The target is a nuclear transport factor 2 family protein from Chloroflexota.

Target sequence: MDYLQQVNMVEDYLKSLNNFDLDQYLLLFTPDCVVNDPYGSAEFRGENGQRKFFTGMTETWHFFEMRTDSVYPGGNDRLAVRWSVSGTAKNAKTAEFSGISVFQFAGDKISRLDAYWHLGNMLAQIRE

Starting minibinder: SELRELLEEAKKAMSPRTFRKFKRWFDEAVEGASEEEAEENLAFLQAQMWGYIDQDAEEAEAQ

Computed backbone of the complex, before any changes:
């Protein structure tokens, strides 16, 4: 997968989250994919893992907008992305946070996603 | 409380090792919050609990 294709895959990933589109989201991943988001929390594995991760998204957020701030190439099989999120949780509280994710690719799909961001900071914003 | 119920469910569903990992993560995630305040994060915390349960089952099968 070349650099432009990698960037397009990341944009499709962001769209799937921003539109709460589970079917689009699931299509982006290999059957044995791993998502660790944030890194140090649970590893969501395979299609079943991605469904559970996505449920966490849709049950937490009323509105969610993730945007790419910077993109850094990692050769043929990965892309490093700096991103920002603006969200409104189900309780009407808002959060603004940012982080870095490394997307790893196998064939034309995401095989691994490791995201780095301050979880406690985000959770505190939507508590009070 | 719903959080107490979540922790009880996790303890029953996980190996002791995995529950220790989950509990450590959980305590850091809600650090500084009252039980009532942390209940505003329940959906997120519950999704993570399910992730740890699946991870535990997969690790057991891989051995």
């Amino acid at each position: 997968m070349d650099y432009l294709q990698q960037v397009n895959m990341v944009e499709d990933y962001l769209k799937s989250l921003n539109n709460f589109d589970l079917d689009q989201y699931l299509l982006l991943f290999t059957p044995d994919c791993v998502v660790n988001d944030p890194y140090g929390s649970a590893e969501f594995r395979g299609e079943n893992g991605q469904r559970k991760f996505f449920t966490g998204m849709t049950e937490t957020w009323h509105f969610f907008e993730m945007r790419t701030d910077s993109v850094y190439p990692g050769g043929n099989d990965r892309l490093a992305v700096r991103w920002s999120v603006s969200g409104t949780a189900k309780n009407a509280k808002t959060a603004e946070f940012s982080g870095i994710s490394v997307f790893q690719f196998a064939g034309d799909k995401i095989s691994r996603l490791d995201a780095y961001w301050h979880l406690g900071n985000m959770l505190a914003q939507i508590r009070e | 409380s719903e959080l107490r119920e979540l922790l009880e469910e996790a303890k029953k569903a996980m190996s002791p090792r995995t529950f220790r990992k989950f509990k450590r993560w959980f305590d850091e995630a809600v650090e500084g919050a009252s039980e009532e305040e942390a209940e505003e994060n329940l959906a997120f915390l519950q999704a993570q609990m399910w992730g740890y349960i699946d991870q535990d089952a997969e690790e057991a099968e891989a051995q």

Every structure and every effect on binding described here is a computed prediction, not a measurement.

## Variant 1: N41H/A43G

In the binder's third helix, N41 hydrogen-bonds to the target's R127 and L123 backbone, while A43 rests against target E59. Does N41H/A43G strengthen, weaken or preserve binding?

Prediction: It weakens binding greatly.

No reliable bound structure emerges. Histidine may not reproduce asparagine's hydrogen bonds, and glycine may make the helix too flexible. The starting sequence remains the working design.

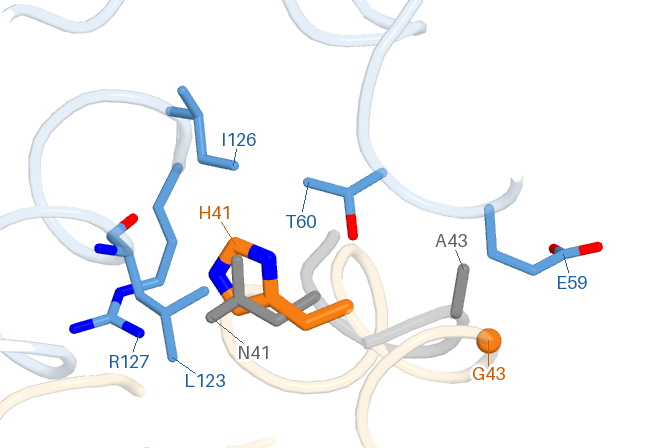
N41H/A43G near target E59, L123 and R127, with old side chains gray, new ones orange and target residues blue. In every panel, a dashed line is a polar contact in that particular model; the description keeps to bonds found in a majority of the models.

## Variant 2: E35D/W50E

On the same helix, E35 has no lasting target contact, and W50 lies against target K52. Does E35D/W50E help or harm?

Prediction: It harms binding severely.

The binder has no dependable placement. Glutamate could in principle pair with lysine, so the contacts offer no clear explanation.

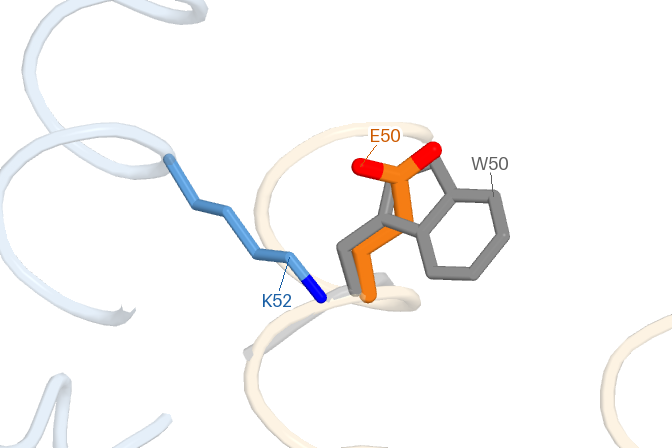
W50E beside target K52.

## Variant 3: E37P/E58L

Binder E37 only grazes target R127, whereas E58, late in the third helix, forms a salt bridge with target R45. Is the binder improved by E37P/E58L?

Prediction: It appears not; binding worsens sharply.

The complex becomes uncertain. Leucine cannot form the salt bridge, and proline may disturb the helix.

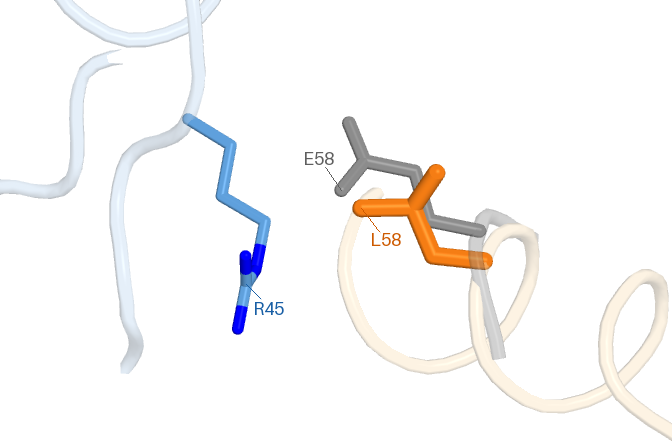
E58L beside target R45.

## Variant 4: F44I/W50G

Binder F44 sits against a hydrophobic patch formed by the target's helical L119, M122 and L123, and W50 meets target K52. Is F44I/W50G a gain, a loss or a wash?

Prediction: A gain.

I44 keeps target M122 and L123 and trades L119 for T60. G50 scarcely reaches K52, and W25 in the binder's second helix loses its contact with L119. Compact, branched isoleucine may suit the patch better than a ring, though removing tryptophan could also contribute. Both substitutions enter the working design.

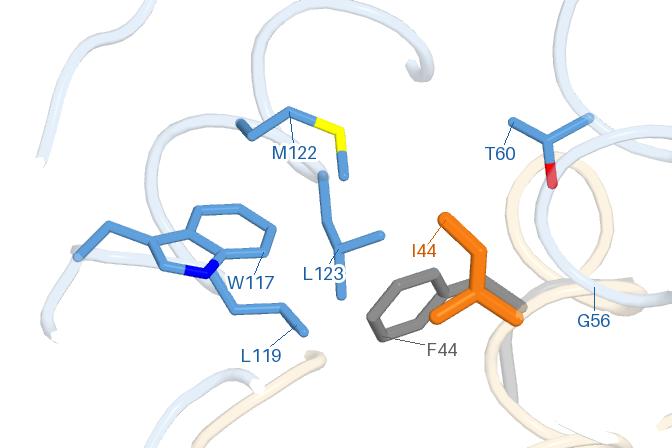
F44I among target T60, L119, M122 and L123.

## Variant 5: E40A/Q48K

Binder E40 hydrogen-bonds to target N91 and leans on R127. Q48 hydrogen-bonds to S41 and the A42 backbone in a target loop, and touches target F44. Would you expect E40A/Q48K to loosen the binder's hold?

Prediction: Yes, it loosens considerably.

No trustworthy arrangement is found. Lysine can still donate hydrogen bonds, but alanine's side chain makes none, so losing the link to N91 is a plausible cause.

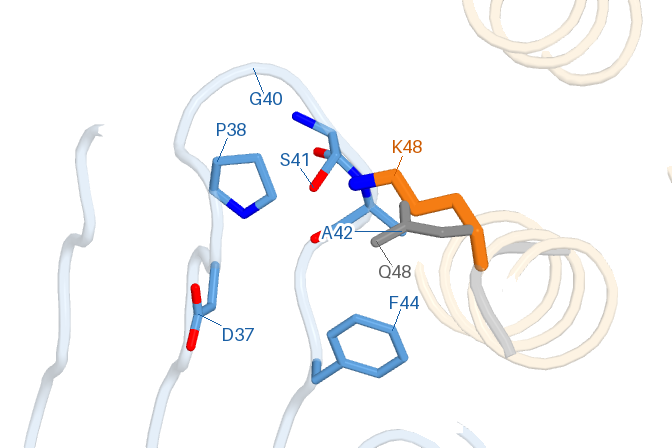
Q48K laid onto the earlier design's pose, near target D37, S41, A42 and F44.

## Variant 6: A38V/Q48L

Binder A38 brushes target R127, and Q48 supplies hydrogen bonds to the target's S41 and A42. What does A38V/Q48L do to binding?

Prediction: It weakens binding drastically.

The binder's position is unresolved. Leucine offers the loop no polar partner, and valine favors helices less than alanine does. Either could matter.

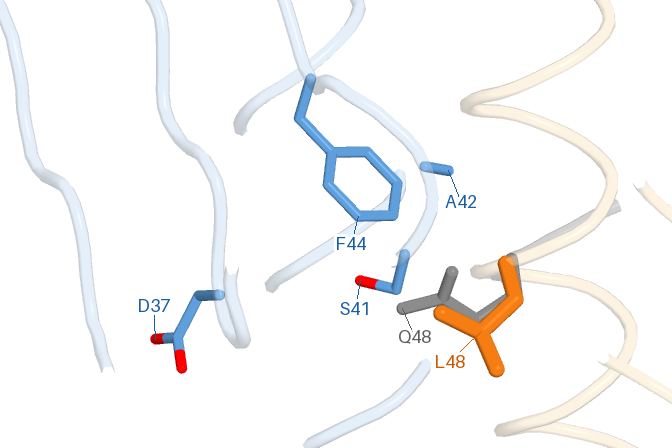
Q48L laid onto the earlier design's pose, near target S41, A42 and F44.

## Variant 7: A33N/Q55E

A33, in the loop before the binder's third helix, touches target R127. Binder Q55 hydrogen-bonds to the backbone of target E43. Does A33N/Q55E strengthen, weaken or preserve the interaction?

Prediction: It weakens it by a wide margin.

No convincing complex forms. Glutamate brings negative charge near the acidic E43, and asparagine may fit poorly against R127.

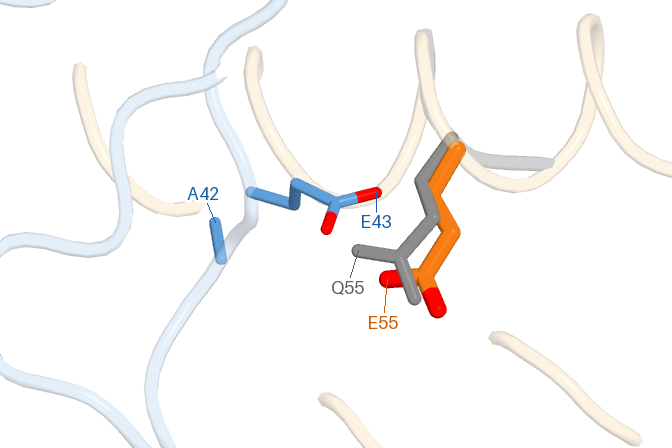
Q55E laid onto the earlier design's pose, beside target A42 and E43.

## Variant 8: A29R/E37K

A29, in the binder's second helix, hydrogen-bonds through its backbone to target R127, which binder E37 lightly touches. Does A29R/E37K help or harm?

Prediction: It does substantial harm.

The binding mode is uncertain. Both substitutions add positive charge around an arginine, so repulsion is a reasonable guess.

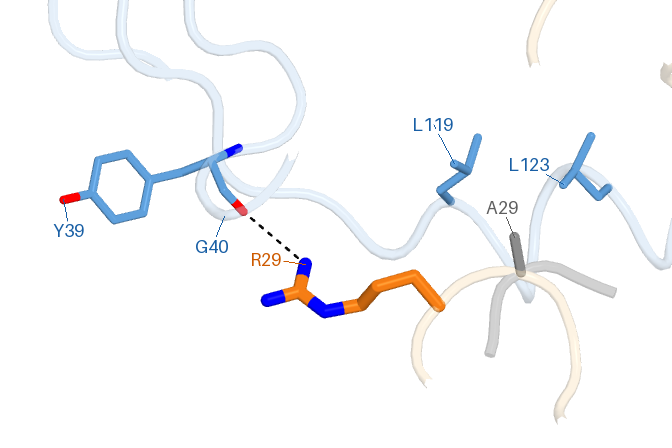
A29R near target Y39, G40, L119 and L123.

## Variant 9: A33K/D54R

Binder A33 contacts target R127, while D54 forms a salt bridge with target K52 and a hydrogen bond with N48. Does A33K/D54R improve the binder?

Prediction: It appears not; binding is much worse.

The binder finds no settled position. Each new positive side chain would face a positive target residue, and the salt bridge is no longer possible, which probably accounts for the decline.

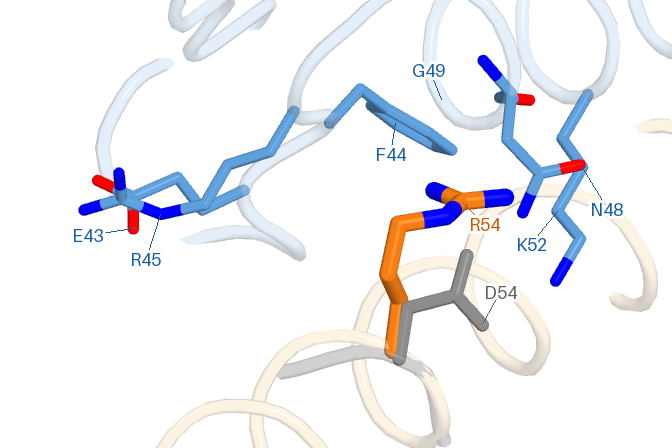
D54R laid onto the earlier design's pose, near target R45, N48 and K52.

## Variant 10: D54E/Q55Y

Binder D54 engages target N48 and K52, and its neighbor Q55 bonds to the target's E43 backbone. Is D54E/Q55Y a gain, a loss or a wash?

Prediction: A large loss.

No credible placement results, although the negative charge is preserved. Glutamate's extra length may misalign that charge, or tyrosine may crowd the target loop.

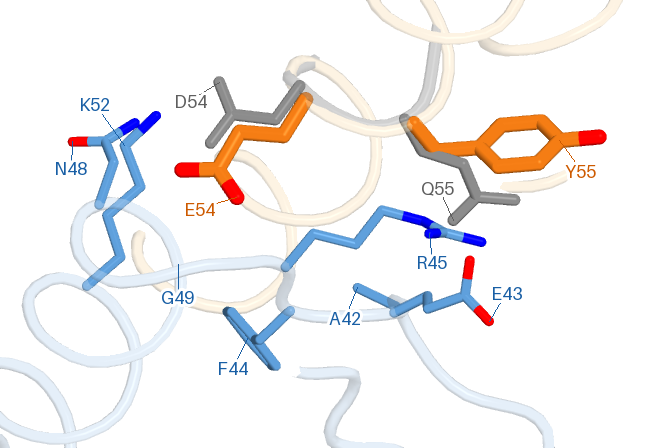
D54E/Q55Y laid onto the earlier design's pose, near target E43, N48 and K52.

## Variant 11: I44L/Y52H

Binder I44 nestles against target T60, M122 and L123, and Y52 covers target S41 and A42. Would I44L/Y52H loosen the hold?

Prediction: Yes, markedly.

The complex cannot be placed with confidence. Leucine branches differently from isoleucine, and histidine is smaller and more polar than tyrosine, so shape may matter at either site.

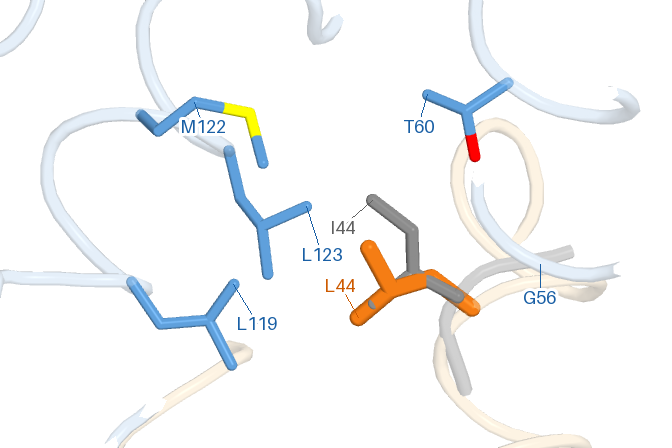
I44L among target T60, L119, M122 and L123.

## Variant 12: N41V/E58L

Binder N41 hydrogen-bonds to target L123 and R127, and E58 pairs with target R45. What does N41V/E58L do to binding?

Prediction: It weakens binding greatly.

V41 touches target L123 and I126 without hydrogen bonds, and L58 hardly reaches R45. Binder W25 regains target L119, but I44 loses M122 and L123. The new nonpolar contacts seem a poor exchange for polar ones that may hold the helix in position.

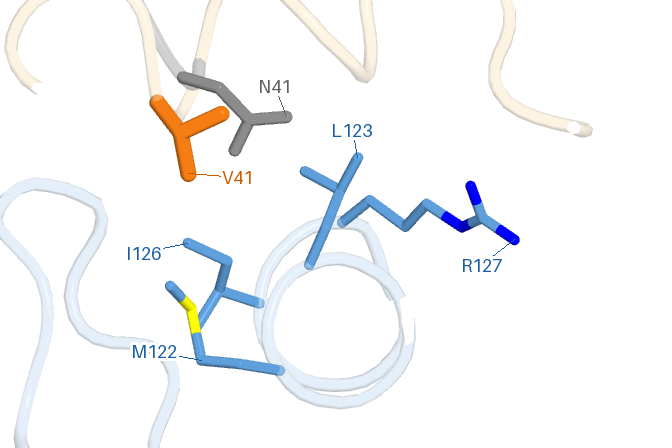
N41V near target M122, L123, I126 and R127.

## Variant 13: N41L/A47F

Binder N41 bonds to target L123 and R127, while A47 only skims target F44, K52 and G56. Does N41L/A47F strengthen, weaken or preserve binding?

Prediction: It weakens binding severely.

No reliable complex appears. Phenylalanine may be too large for the gap. Histidine, valine and leucine at 41 have all appeared in much poorer variants, which suggests asparagine matters, although none was tried alone.

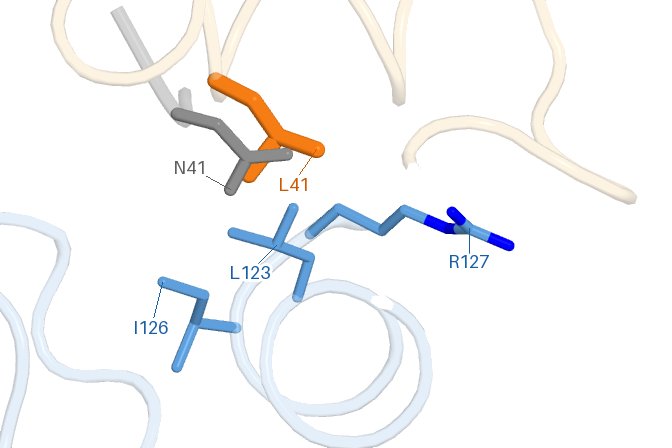
N41L beside target L123, I126 and R127.

## Variant 14: A29Y/Y52K

The backbone of binder A29 bonds to target R127, and the ring of Y52 lies over target S41 and A42. Does A29Y/Y52K help or harm?

Prediction: It harms binding considerably.

The placement is again uncertain. Tyrosine, like arginine, may be too bulky at 29, while lysine lacks the flat face that covers the loop.

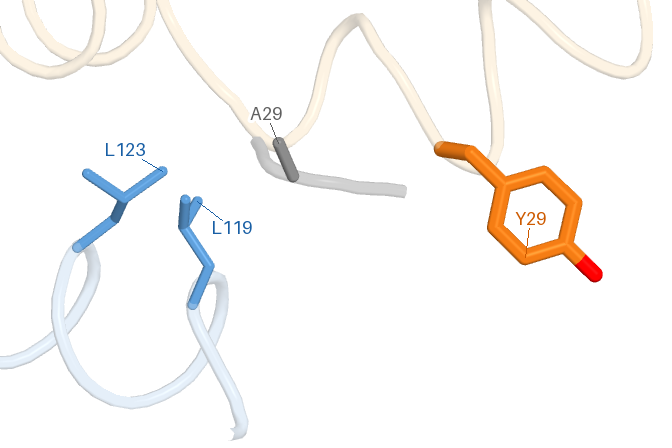
A29Y laid onto the earlier design's pose, near target L119 and L123.

## Variant 15: A43P/G51A

Binder A43 rests on target E59, and G51 makes only faint contact with target A42, E43 and F44. Is the binder improved by A43P/G51A?

Prediction: It appears so.

P43 keeps the E59 contact. Binder A51 and A47 now press on target F44, and W25 recovers L119. Meanwhile I44 loses target M122, Q55 loses its hydrogen bond, and E58 lies less closely against R45 but keeps the salt bridge.

Alanine's methyl group plausibly fills a small gap and steadies the helix. Proline usually strains helices, and its part here is unclear. Both substitutions join the working design.

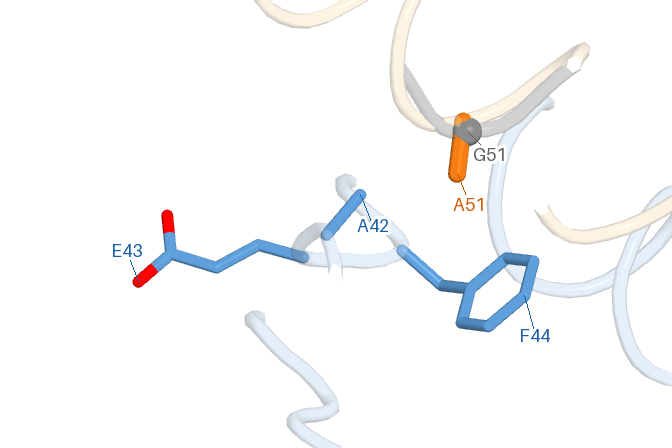
G51A beside target A42, E43 and F44.

## Variant 16: I44S/E58D

Binder I44 now contacts target T60 and L123, and E58 still pairs with target R45. Is I44S/E58D a gain, a loss or a wash?

Prediction: A heavy loss.

No dependable structure emerges. Small, polar serine would leave the hydrophobic patch poorly covered, and aspartate may be too short to reach the arginine.

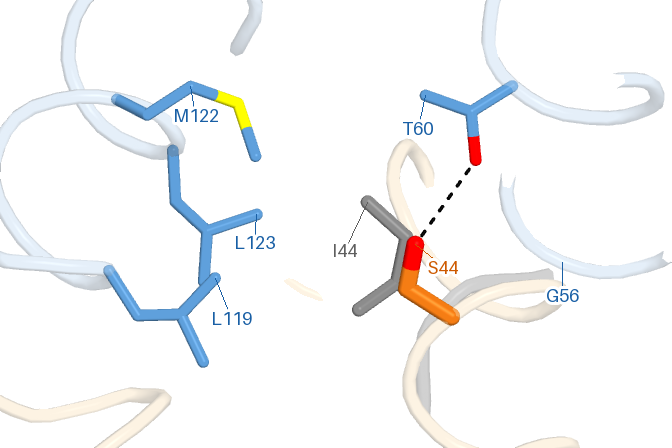
I44S among target T60, L119, M122 and L123.

## Variant 17: L6M/Q48K

L6, in the binder's first helix, makes no steady contact with the target. Q48 hydrogen-bonds to target S41 and the A42 backbone and touches target F44. Would you expect L6M/Q48K to loosen the hold?

Prediction: No, it tightens it.

K48 keeps those interactions, lies closer against S41 and adds a hydrogen bond to the target's D37 backbone. Binder I44 regains target M122, while M6 stays off the interface. Lysine's longer reach probably helps, although an indirect effect of M6 is possible.

Q48K fared badly alongside E40A, which casts suspicion on E40A, but the working design has also changed since then. L6M and Q48K are both kept.

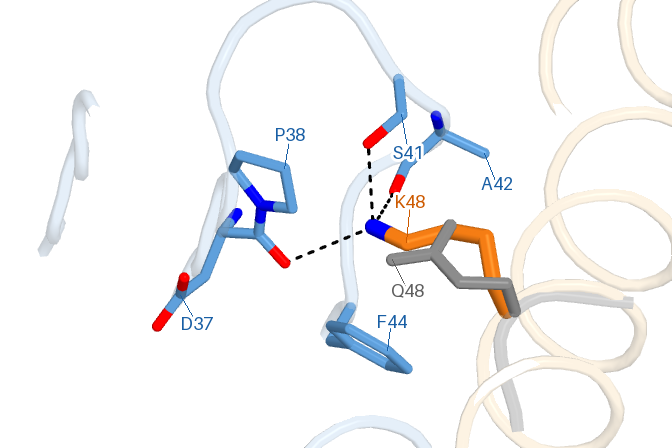
Q48K beside target D37, P38, S41, A42 and F44.

## What the predictions favor

The best design overall carries L6M/A43P/F44I/Q48K/W50G/G51A. It has a confidently modelled interface and is predicted to bind far better than the starting sequence.

Final minibinder: SELREMLEEAKKAMSPRTFRKFKRWFDEAVEGASEEEAEENLPILQAKMGAYIDQDAEEAEAQ

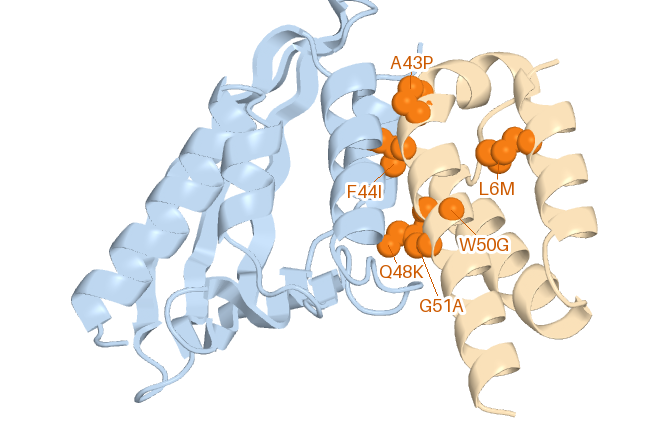
The final complex, with the target pale blue, the binder pale orange and side chains that differ from the start as orange spheres.

The binder's third helix carries most of the interface. Because substitutions came in pairs, each preference is an inference. Against the target's T60, M122 and L123, the predictions favor a branched hydrophobic side chain at binder position 44, specifically isoleucine. Along the target loop from D37 to F44, they favor a long hydrogen-bond donor such as lysine at 48, alanines at 47 and 51, and tyrosine at 52. Proline is accommodated at 43, and the tryptophan at 50 is dispensable.

Polar contacts flank this center. At one end, binder E40 bonds to target N91, and N41 to L123 and R127. At the other, binder D54 and E58 pair with target K52 and R45. The predictions favor keeping these residues as they are, since even changes between aspartate and glutamate appear in much poorer variants. They argue against replacing these polar partners with hydrophobic ones, adding bulk at 29 or 47, and placing positive charge near the target's R127 or K52.